# Substitutions in an antibody Fv against a RelE/ParE family toxin

The target is a RelE/ParE family toxin from a type II toxin-antitoxin system of Hyphomicrobiales. The site is a largely nonpolar helical surface, together with a neighbouring strand and loops that carry several arginines. The structures and binding effects described here all come from computation, and none has been measured.

Target sequence: MKRRSIIYAPAAGDDLDWIYDTIAQAGTPAIASGFEQSIRAFCEGLEYGAERGTLHSELRQGLRTIGFARRVTVAFTVEDRRVVILRIFYGGRDWEADFG

Starting Fv: VH: EVQLVQSGAEVKKPGESLKISCKGSGYTFTDYSIGWVRQMPGKGLEWMGIIDPANSDTRYSPSFQGQVTISADKSITTAYLQWSSLKASDTAMYYCARSEDVFVYDYWGQGTLVTVSS VL: DIVMTQTPLSSPVTLGQPASISCRSSQSLSTRFGKIFLSWLQQRPGQPPRLLIYDGSERASGVPDRFSGSGAGTDFTLKISRVEAEDVGVYYCMQNLQAPHTFGGGTKVEIK

A model of the two together, with the target as the first chain:
Amino acid sequence: MKRRSIIYAPAAGDDLDWIYDTIAQAGTPAIASGFEQSIRAFCEGLEYGAERGTLHSELRQGLRTIGFARRVTVAFTVEDRRVVILRIFYGGRDWEADFG
Amino acid sequence: EVQLVQSGAEVKKPGESLKISCKGSGYTFTDYSIGWVRQMPGKGLEWMGIIDPANSDTRYSPSFQGQVTISADKSITTAYLQWSSLKASDTAMYYCARSEDVFVYDYWGQGTLVTVSS
Amino acid sequence: DIVMTQTPLSSPVTLGQPASISCRSSQSLSTRFGKIFLSWLQQRPGQPPRLLIYDGSERASGVPDRFSGSGAGTDFTLKISRVEAEDVGVYYCMQNLQAPHTFGGGTKVEIK
Repeated sequence: MKRRSIIYAPAAGDDLDWIYDTIAQAGTPAIASGFEQSIRAFCEGLEYGAERGTLHSELRQGLRTIGFARRVTVAFTVEDRRVVILRIFYGGRDWEADFG
Repeated sequence: EVQLVQSGAEVKKPGESLKISCKGSGYTFTDYSIGWVRQMPGKGLEWMGIIDPANSDTRYSPSFQGQVTISADKSITTAYLQWSSLKASDTAMYYCARSEDVFVYDYWGQGTLVTVSS
Repeated sequence: DIVMTQTPLSSPVTLGQPASISCRSSQSLSTRFGKIFLSWLQQRPGQPPRLLIYDGSERASGVPDRFSGSGAGTDFTLKISRVEAEDVGVYYCMQNLQAPHTFGGGTKVEIK
């Protein structure tokens, strides 16, 4: 299996910060940290077998999405040597509006 | 089948201690938080607090901070609500609820009626 | 704390007719990604609360499609398209945007 580096685009970093702050505000910092860590672990798992999820070339060339947990959608692209995490959506089915 | 089974009704006097339980089954207990909700007779719902049973991290409503203790024993998949000294104003129905998708309460216990009278 | 205000306090309804329950929050529950931090609960007489609607409009498992949630920002509505006898009870809105999680005062639906 080809190994690729995992790169978080600035917007994905902002998404993770928002997710942390939202969960910490509703619960505790420890719950928020645990959830953020689980998202990061899932994304790091794409270093092998990155050509997963659903291809959405109609929205953006090379765009892939994959679900994690019940309500997280990870949007990413696969390059020769790296996977670029473009966005991390926390919520229902409305993520497509951000690319349409 | 996900279930939250609470301990039975309690009749107590002011000043007595009490610990009521909420046992989860049919799911991985440590993957979900447990919230506690009070309903005074004839009244609405009040959030008391929440616990993450994986690490016992707890958040209280300011109205209940210092008035109750929320705890969990993950080895027996049970959460607890505890008073060190009951008051007559603690007379209420108490519900536990499982938090799905962080703080969406998808399954509720049957309730524990606590009656505190002189 | 986010204050949740429900109206009406009581909604007597003829069987088979619609019911509409309003909930207003003291601050917006609509956020990034279209995420809405609002739930609706049903409490039938003598029973625990039951989740009906989460994320503003999503029906929980096993909830009939005659129940629908709508709204955004600070104004939310639960509708029952055709009230049945089993729908009698008290309905609560709840916000889960921040602790303490807070509930509306409840709306009693009853058959007239």

Numbering runs sequentially along each chain rather than following an antibody scheme. In the starting model, the light chain covers target Trp18, Thr22 and Gln25, the heavy chain covers target Gly27 to Ile31 and Arg70, and both reach target Arg71 and Tyr90. Each round modifies the baseline, meaning the best design so far, and is compared with it.

Round 1. Heavy-chain Val102Tyr + light-chain Ala99Met changes a CDR-H3 valine resting against target Ile23 and a CDR-L3 alanine that shares a backbone hydrogen bond with target Gln25. Predicted binding is much weaker, and the baseline stays. The variant cannot be placed reliably on the target. Crowding by either larger side chain is a possible cause.

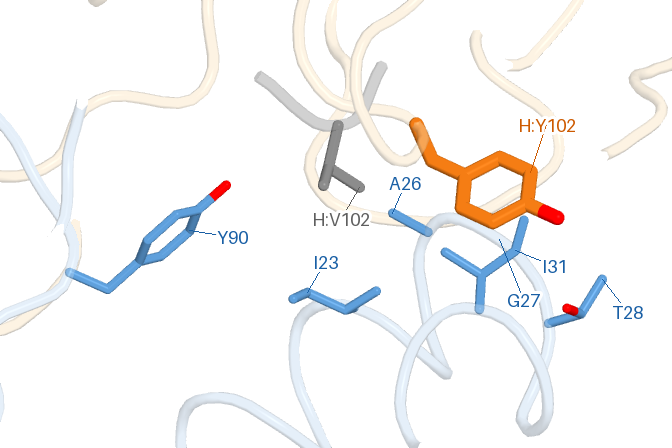
Heavy-chain Val102Tyr laid onto the baseline pose near target Ile23, Ala26 and Ile31, with the old side chain gray, the new one orange and target residues blue. These views use one predicted model apiece and draw its polar contacts as dashes; the text counts only contacts that most of the models share.

Round 2. Heavy-chain Val102Trp + light-chain Ala99Leu alters the same two contacts, with target Ile23 and Gln25. Predicted affinity decreases sharply. Again no dependable binding geometry emerges, which suggests that at least one of these positions has little spare room.

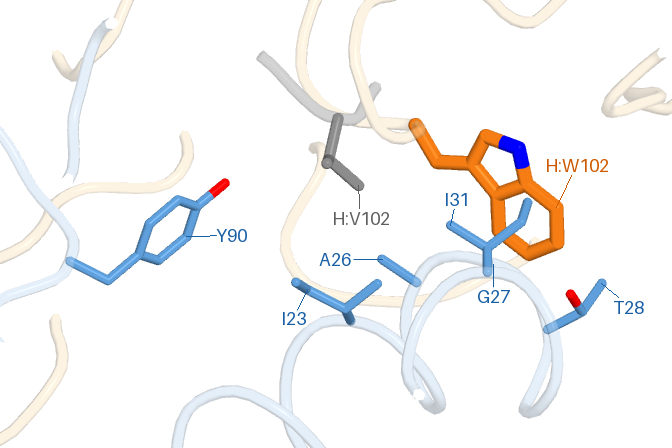
Heavy-chain Val102Trp laid onto the baseline pose near target Ile23, Ala26 and Ile31.

Round 3. Heavy-chain Asn55Trp + light-chain Arg32Phe replaces an asparagine that grazes target Ala30 and a CDR-L1 arginine that forms a salt bridge with target Asp15, lies against Trp18 and sits near the like-charged Arg87. The pair is expected to hurt greatly. The modelled complex is too uncertain to read, though phenylalanine could not keep the salt bridge.

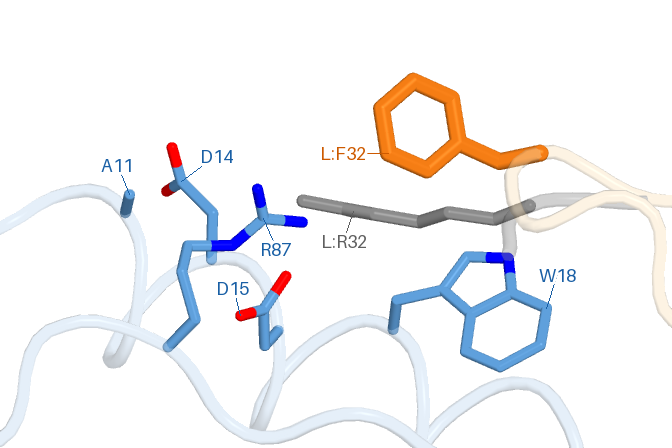
Light-chain Arg32Phe beside target Asp14, Asp15, Trp18 and Arg87.

Round 4. Light-chain His101Tyr changes a CDR-L3 histidine that hydrogen-bonds to the backbone of target Ala26. The predicted effect is strongly negative. No convincing placement is found, perhaps because the longer tyrosine cannot make that bond in the same space.

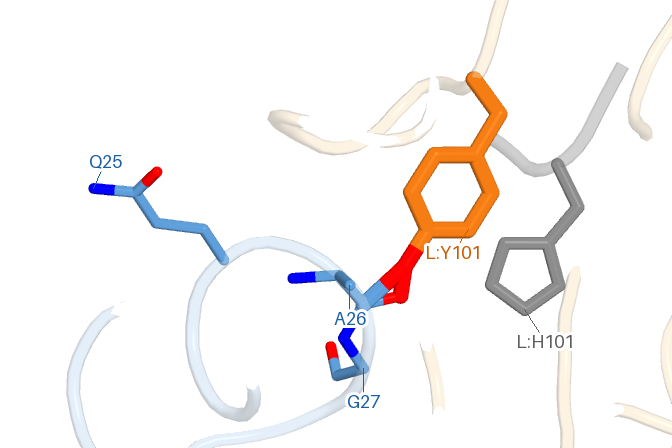
Light-chain His101Tyr beside target Gln25, Ala26 and Gly27.

Round 5. Heavy-chain Arg59Thr + light-chain Arg32Phe replaces two arginines. The first, in CDR-H2, hydrogen-bonds to the backbone of target Ala24 and Gly27, and the second pairs with target Asp15. Predicted affinity is far lower, so the starting Fv remains the baseline. The new contacts are uncertain, but losing either arginine's polar bonds could be responsible.

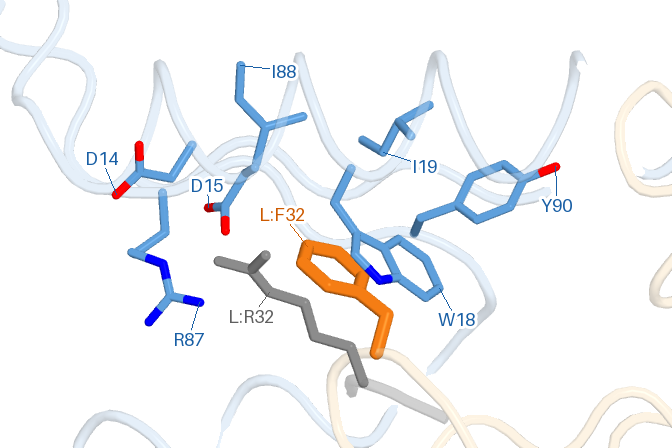
Light-chain Arg32Phe among target Asp15, Trp18, Arg87 and Tyr90.

Round 6. Light-chain Asn96Ser shortens a CDR-L3 residue that only brushes target Ala26. Predicted affinity increases, and the variant becomes the baseline. Serine makes the same faint contact, but heavy-chain Val102 moves from target Ile23 onto Ala26, Gly27 and Ile31. Heavy-chain Asp101 gives up its packing against target Arg71 and its backbone hydrogen bond to Tyr90. The benefit is probably indirect, with the smaller residue letting CDR-H3 settle differently.

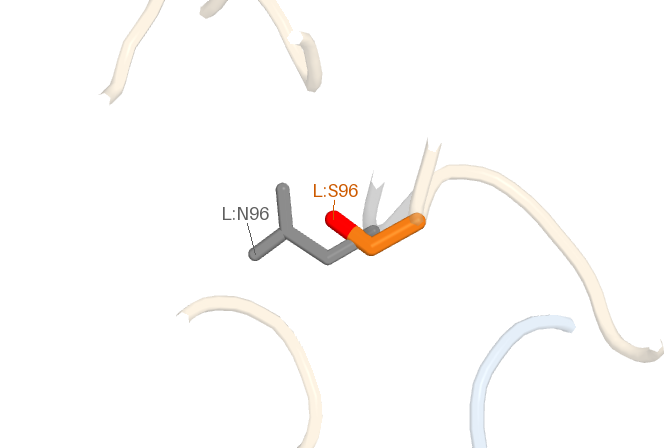
Light-chain Asn96Ser, with no target residue near enough to be drawn.

Round 7. Light-chain Lys35Leu replaces a CDR-L1 lysine that rests on target Tyr90, close to the positive charge of Arg71. Predicted binding is stronger, and the substitution is carried forward. Leucine fits against target Trp18, Tyr90 and Gly91, while heavy-chain Asp101 gains contact with target Phe35. A nonpolar side chain likely suits this aromatic patch and also relieves charge repulsion.

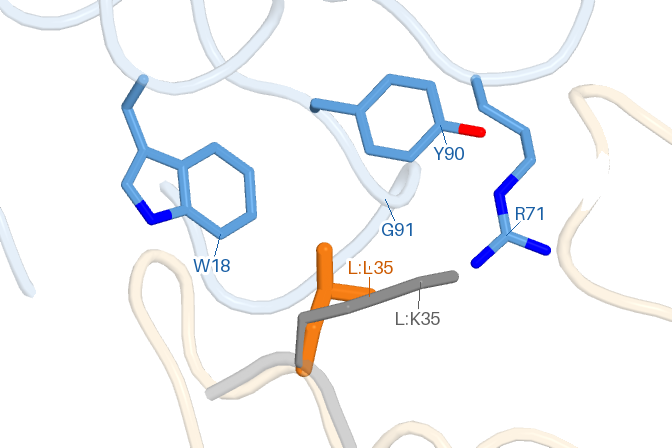
Light-chain Lys35Leu among target Trp18, Arg71, Tyr90 and Gly91.

Round 8. Light-chain Leu35His puts a polar ring where leucine meets target Trp18, Tyr90 and Gly91. This is expected to hurt, so leucine stays. Histidine touches target Gly91 and hydrogen-bonds to its backbone but leaves both aromatic residues, and CDR-H3 contacts shift. The new bond apparently does not repay the lost packing.

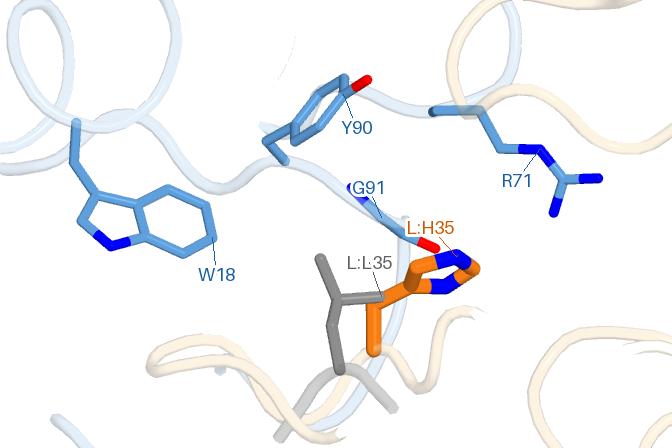
Light-chain Leu35His among target Trp18, Arg71, Tyr90 and Gly91.

Round 9. Heavy-chain Asp31Ser + Glu100Ser removes two negative charges. The aspartate has no lasting target contact, whereas the glutamate lies against target Arg70 and Arg71 and forms a salt bridge with Arg70. Predicted affinity is lower, and neither substitution is kept. The serines only skim these arginines. The missing salt bridge is the likeliest cause, although the two effects cannot be separated.

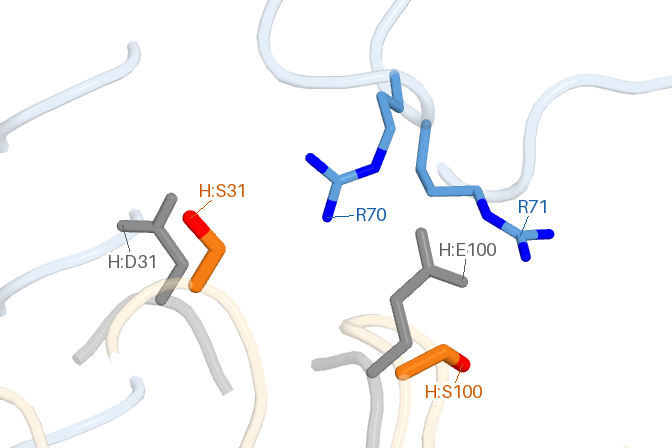
Heavy-chain Asp31Ser + Glu100Ser beside target Arg70 and Arg71.

Round 10. Light-chain Thr31Gly + Gly34Gln changes a CDR-L1 threonine that grazes target Trp18 and a glycine with no consistent contact. The predicted effect is positive, and both join the baseline. Light-chain Gly31 still grazes that tryptophan, and Gln34 hydrogen-bonds to the backbone of target Asp94. Light-chain Arg32 gains a bond to the backbone of target Asp14, and light-chain Asp55 switches its salt bridge from target Arg71 to Arg93. The added bonds, a loop reshaped by moving its glycine, or both may account for the gain.

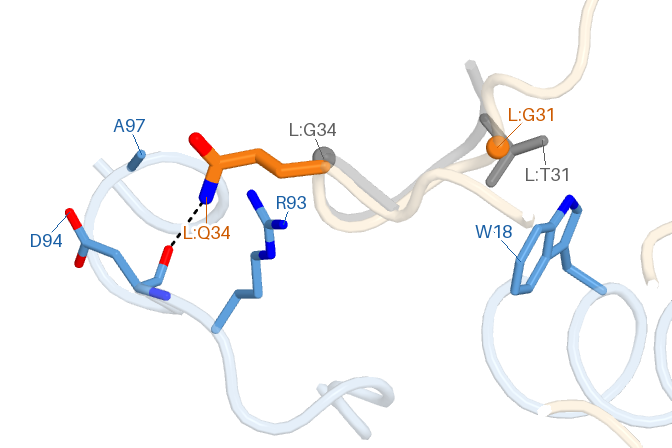
Light-chain Thr31Gly + Gly34Gln near target Trp18, Arg93 and Asp94.

Round 11. Heavy-chain Asp52Glu + light-chain Gly31Ala adds one carbon each to a residue resting on target Ile31 and one at the edge of target Trp18. Predicted affinity is essentially unchanged, and the baseline stays. Glutamate keeps its contact and alanine sits more firmly on the tryptophan, but light-chain Arg32 loses its bond to target Asp14. Small gains and losses may cancel.

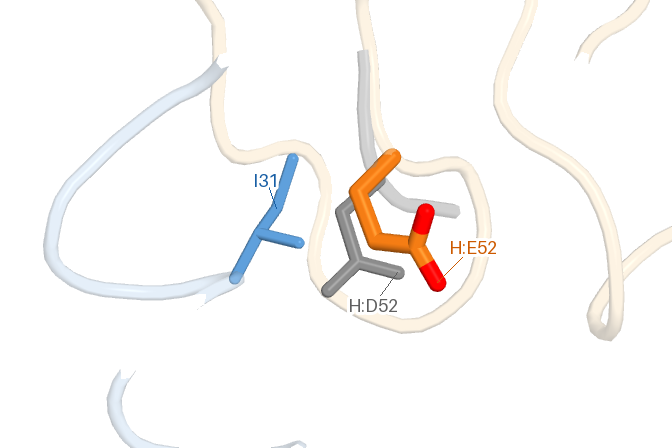
Heavy-chain Asp52Glu beside target Ile31.

Round 12. Heavy-chain Tyr32Asp + light-chain Arg32Thr replaces a CDR-H1 tyrosine that touches and hydrogen-bonds to target Arg70, along with the arginine engaging target Asp14, Asp15 and Trp18. Predicted binding is far weaker. Aspartate forms a salt bridge with target Arg70, but threonine keeps only the Trp18 contact, and the light chain loses its bond to target Asp94 and a salt bridge to Arg93. These losses plausibly outweigh the new charge pairs.

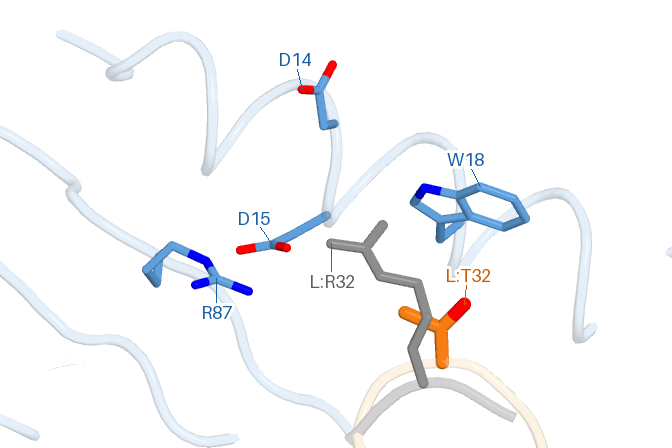
Light-chain Arg32Thr beside target Asp14, Asp15, Trp18 and Arg87.

Round 13. Light-chain Leu35Asp introduces a negative charge where leucine covers target Trp18, Tyr90 and Gly91. Predicted affinity decreases steeply. Aspartate hardly reaches any of the three, and CDR-H3 loses contacts too. With lysine and histidine also ranking below leucine, this position seems to need nonpolar packing more than a charge to match nearby target Arg71.

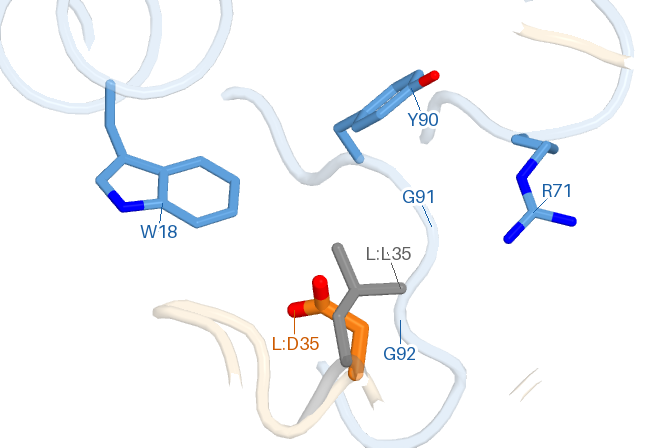
Light-chain Leu35Asp among target Trp18, Arg71, Tyr90 and Gly91.

Round 14. Light-chain Arg32Gln + Phe37Trp changes the arginine bonded to target Asp14 and Asp15 and a phenylalanine lying on target Trp18 and Thr22. The combination is expected to hurt severely. Glutamine touches target Trp18 but makes neither polar bond, while the new tryptophan keeps Thr22 and trades Trp18 for Tyr90. Every variant lacking this arginine fares poorly, which suggests that it matters, although it is never substituted alone.

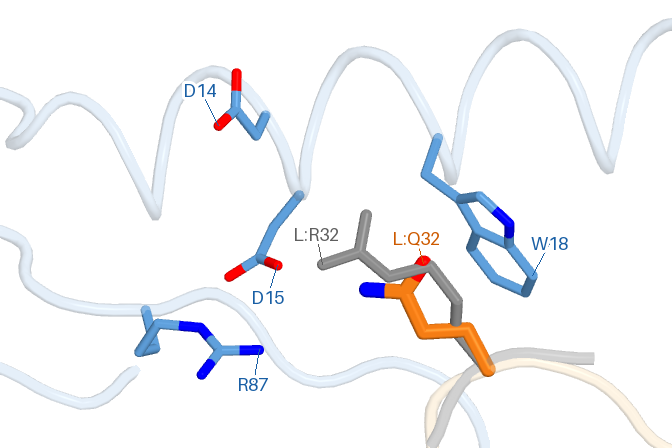
Light-chain Arg32Gln beside target Asp14, Asp15, Trp18 and Arg87.

Round 15. Heavy-chain Val102Ala trims the side chain that sits against target Ala26, Gly27 and Ile31. Predicted affinity is much lower, and valine stays. Alanine reaches only target Ala26, and light-chain Gln34 loses its bond to target Asp94, although heavy-chain Asp57 gains one to the backbone of target Ala30. The branched valine probably fills space that alanine leaves empty.

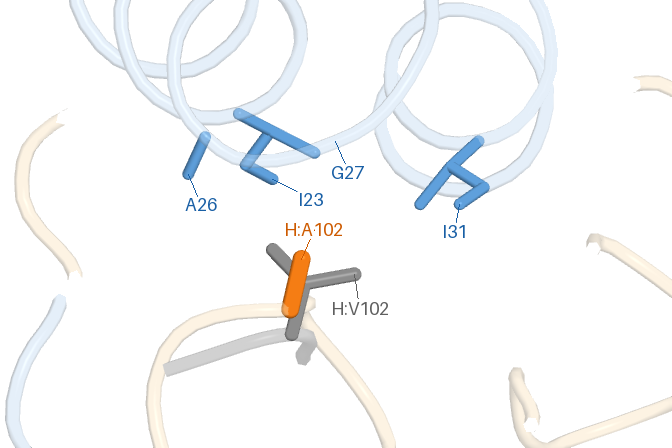
Heavy-chain Val102Ala near target Ile23, Ala26, Gly27 and Ile31.

The best design is the baseline from round 10, carrying light-chain Thr31Gly + Gly34Gln + Lys35Leu + Asn96Ser and an unchanged heavy chain. Its predicted binding is much stronger than that of the starting Fv, and its interface is modelled with moderate confidence.

Final Fv: VH: EVQLVQSGAEVKKPGESLKISCKGSGYTFTDYSIGWVRQMPGKGLEWMGIIDPANSDTRYSPSFQGQVTISADKSITTAYLQWSSLKASDTAMYYCARSEDVFVYDYWGQGTLVTVSS VL: DIVMTQTPLSSPVTLGQPASISCRSSQSLSGRFQLIFLSWLQQRPGQPPRLLIYDGSERASGVPDRFSGSGAGTDFTLKISRVEAEDVGVYYCMQSLQAPHTFGGGTKVEIK

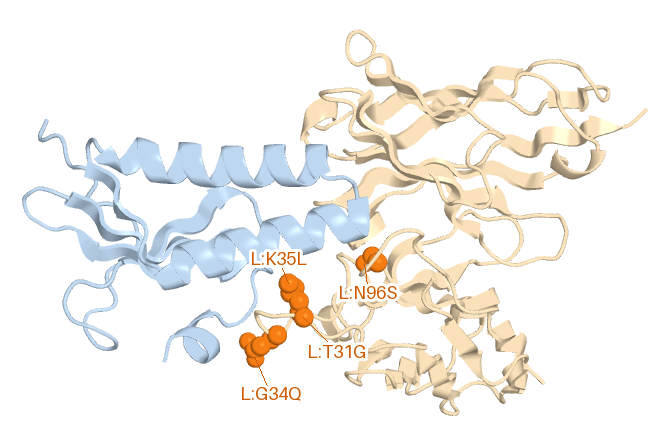
The whole final complex, with the target pale blue, the Fv pale orange and side chains that differ from the start as orange spheres.

Against this target, the predictions favor closely fitting nonpolar side chains surrounded by polar contacts. Single substitutions give the clearest guidance: leucine at light-chain 35 against target Trp18 and Tyr90, valine at heavy-chain 102 against target Ala26, Gly27 and Ile31, histidine at light-chain 101 for the target Ala26 backbone, and a small serine at light-chain 96.

Paired substitutions give less direct support for arginine at light-chain 32 facing target Asp15, glutamate at heavy-chain 100 facing target Arg70, and light-chain Gly31 together with Gln34, which reaches target Asp94. The predictions argue against charged residues or histidine at light-chain 35, tyrosine at light-chain 101, shrinking heavy-chain Val102, and enlarging that valine together with light-chain Ala99.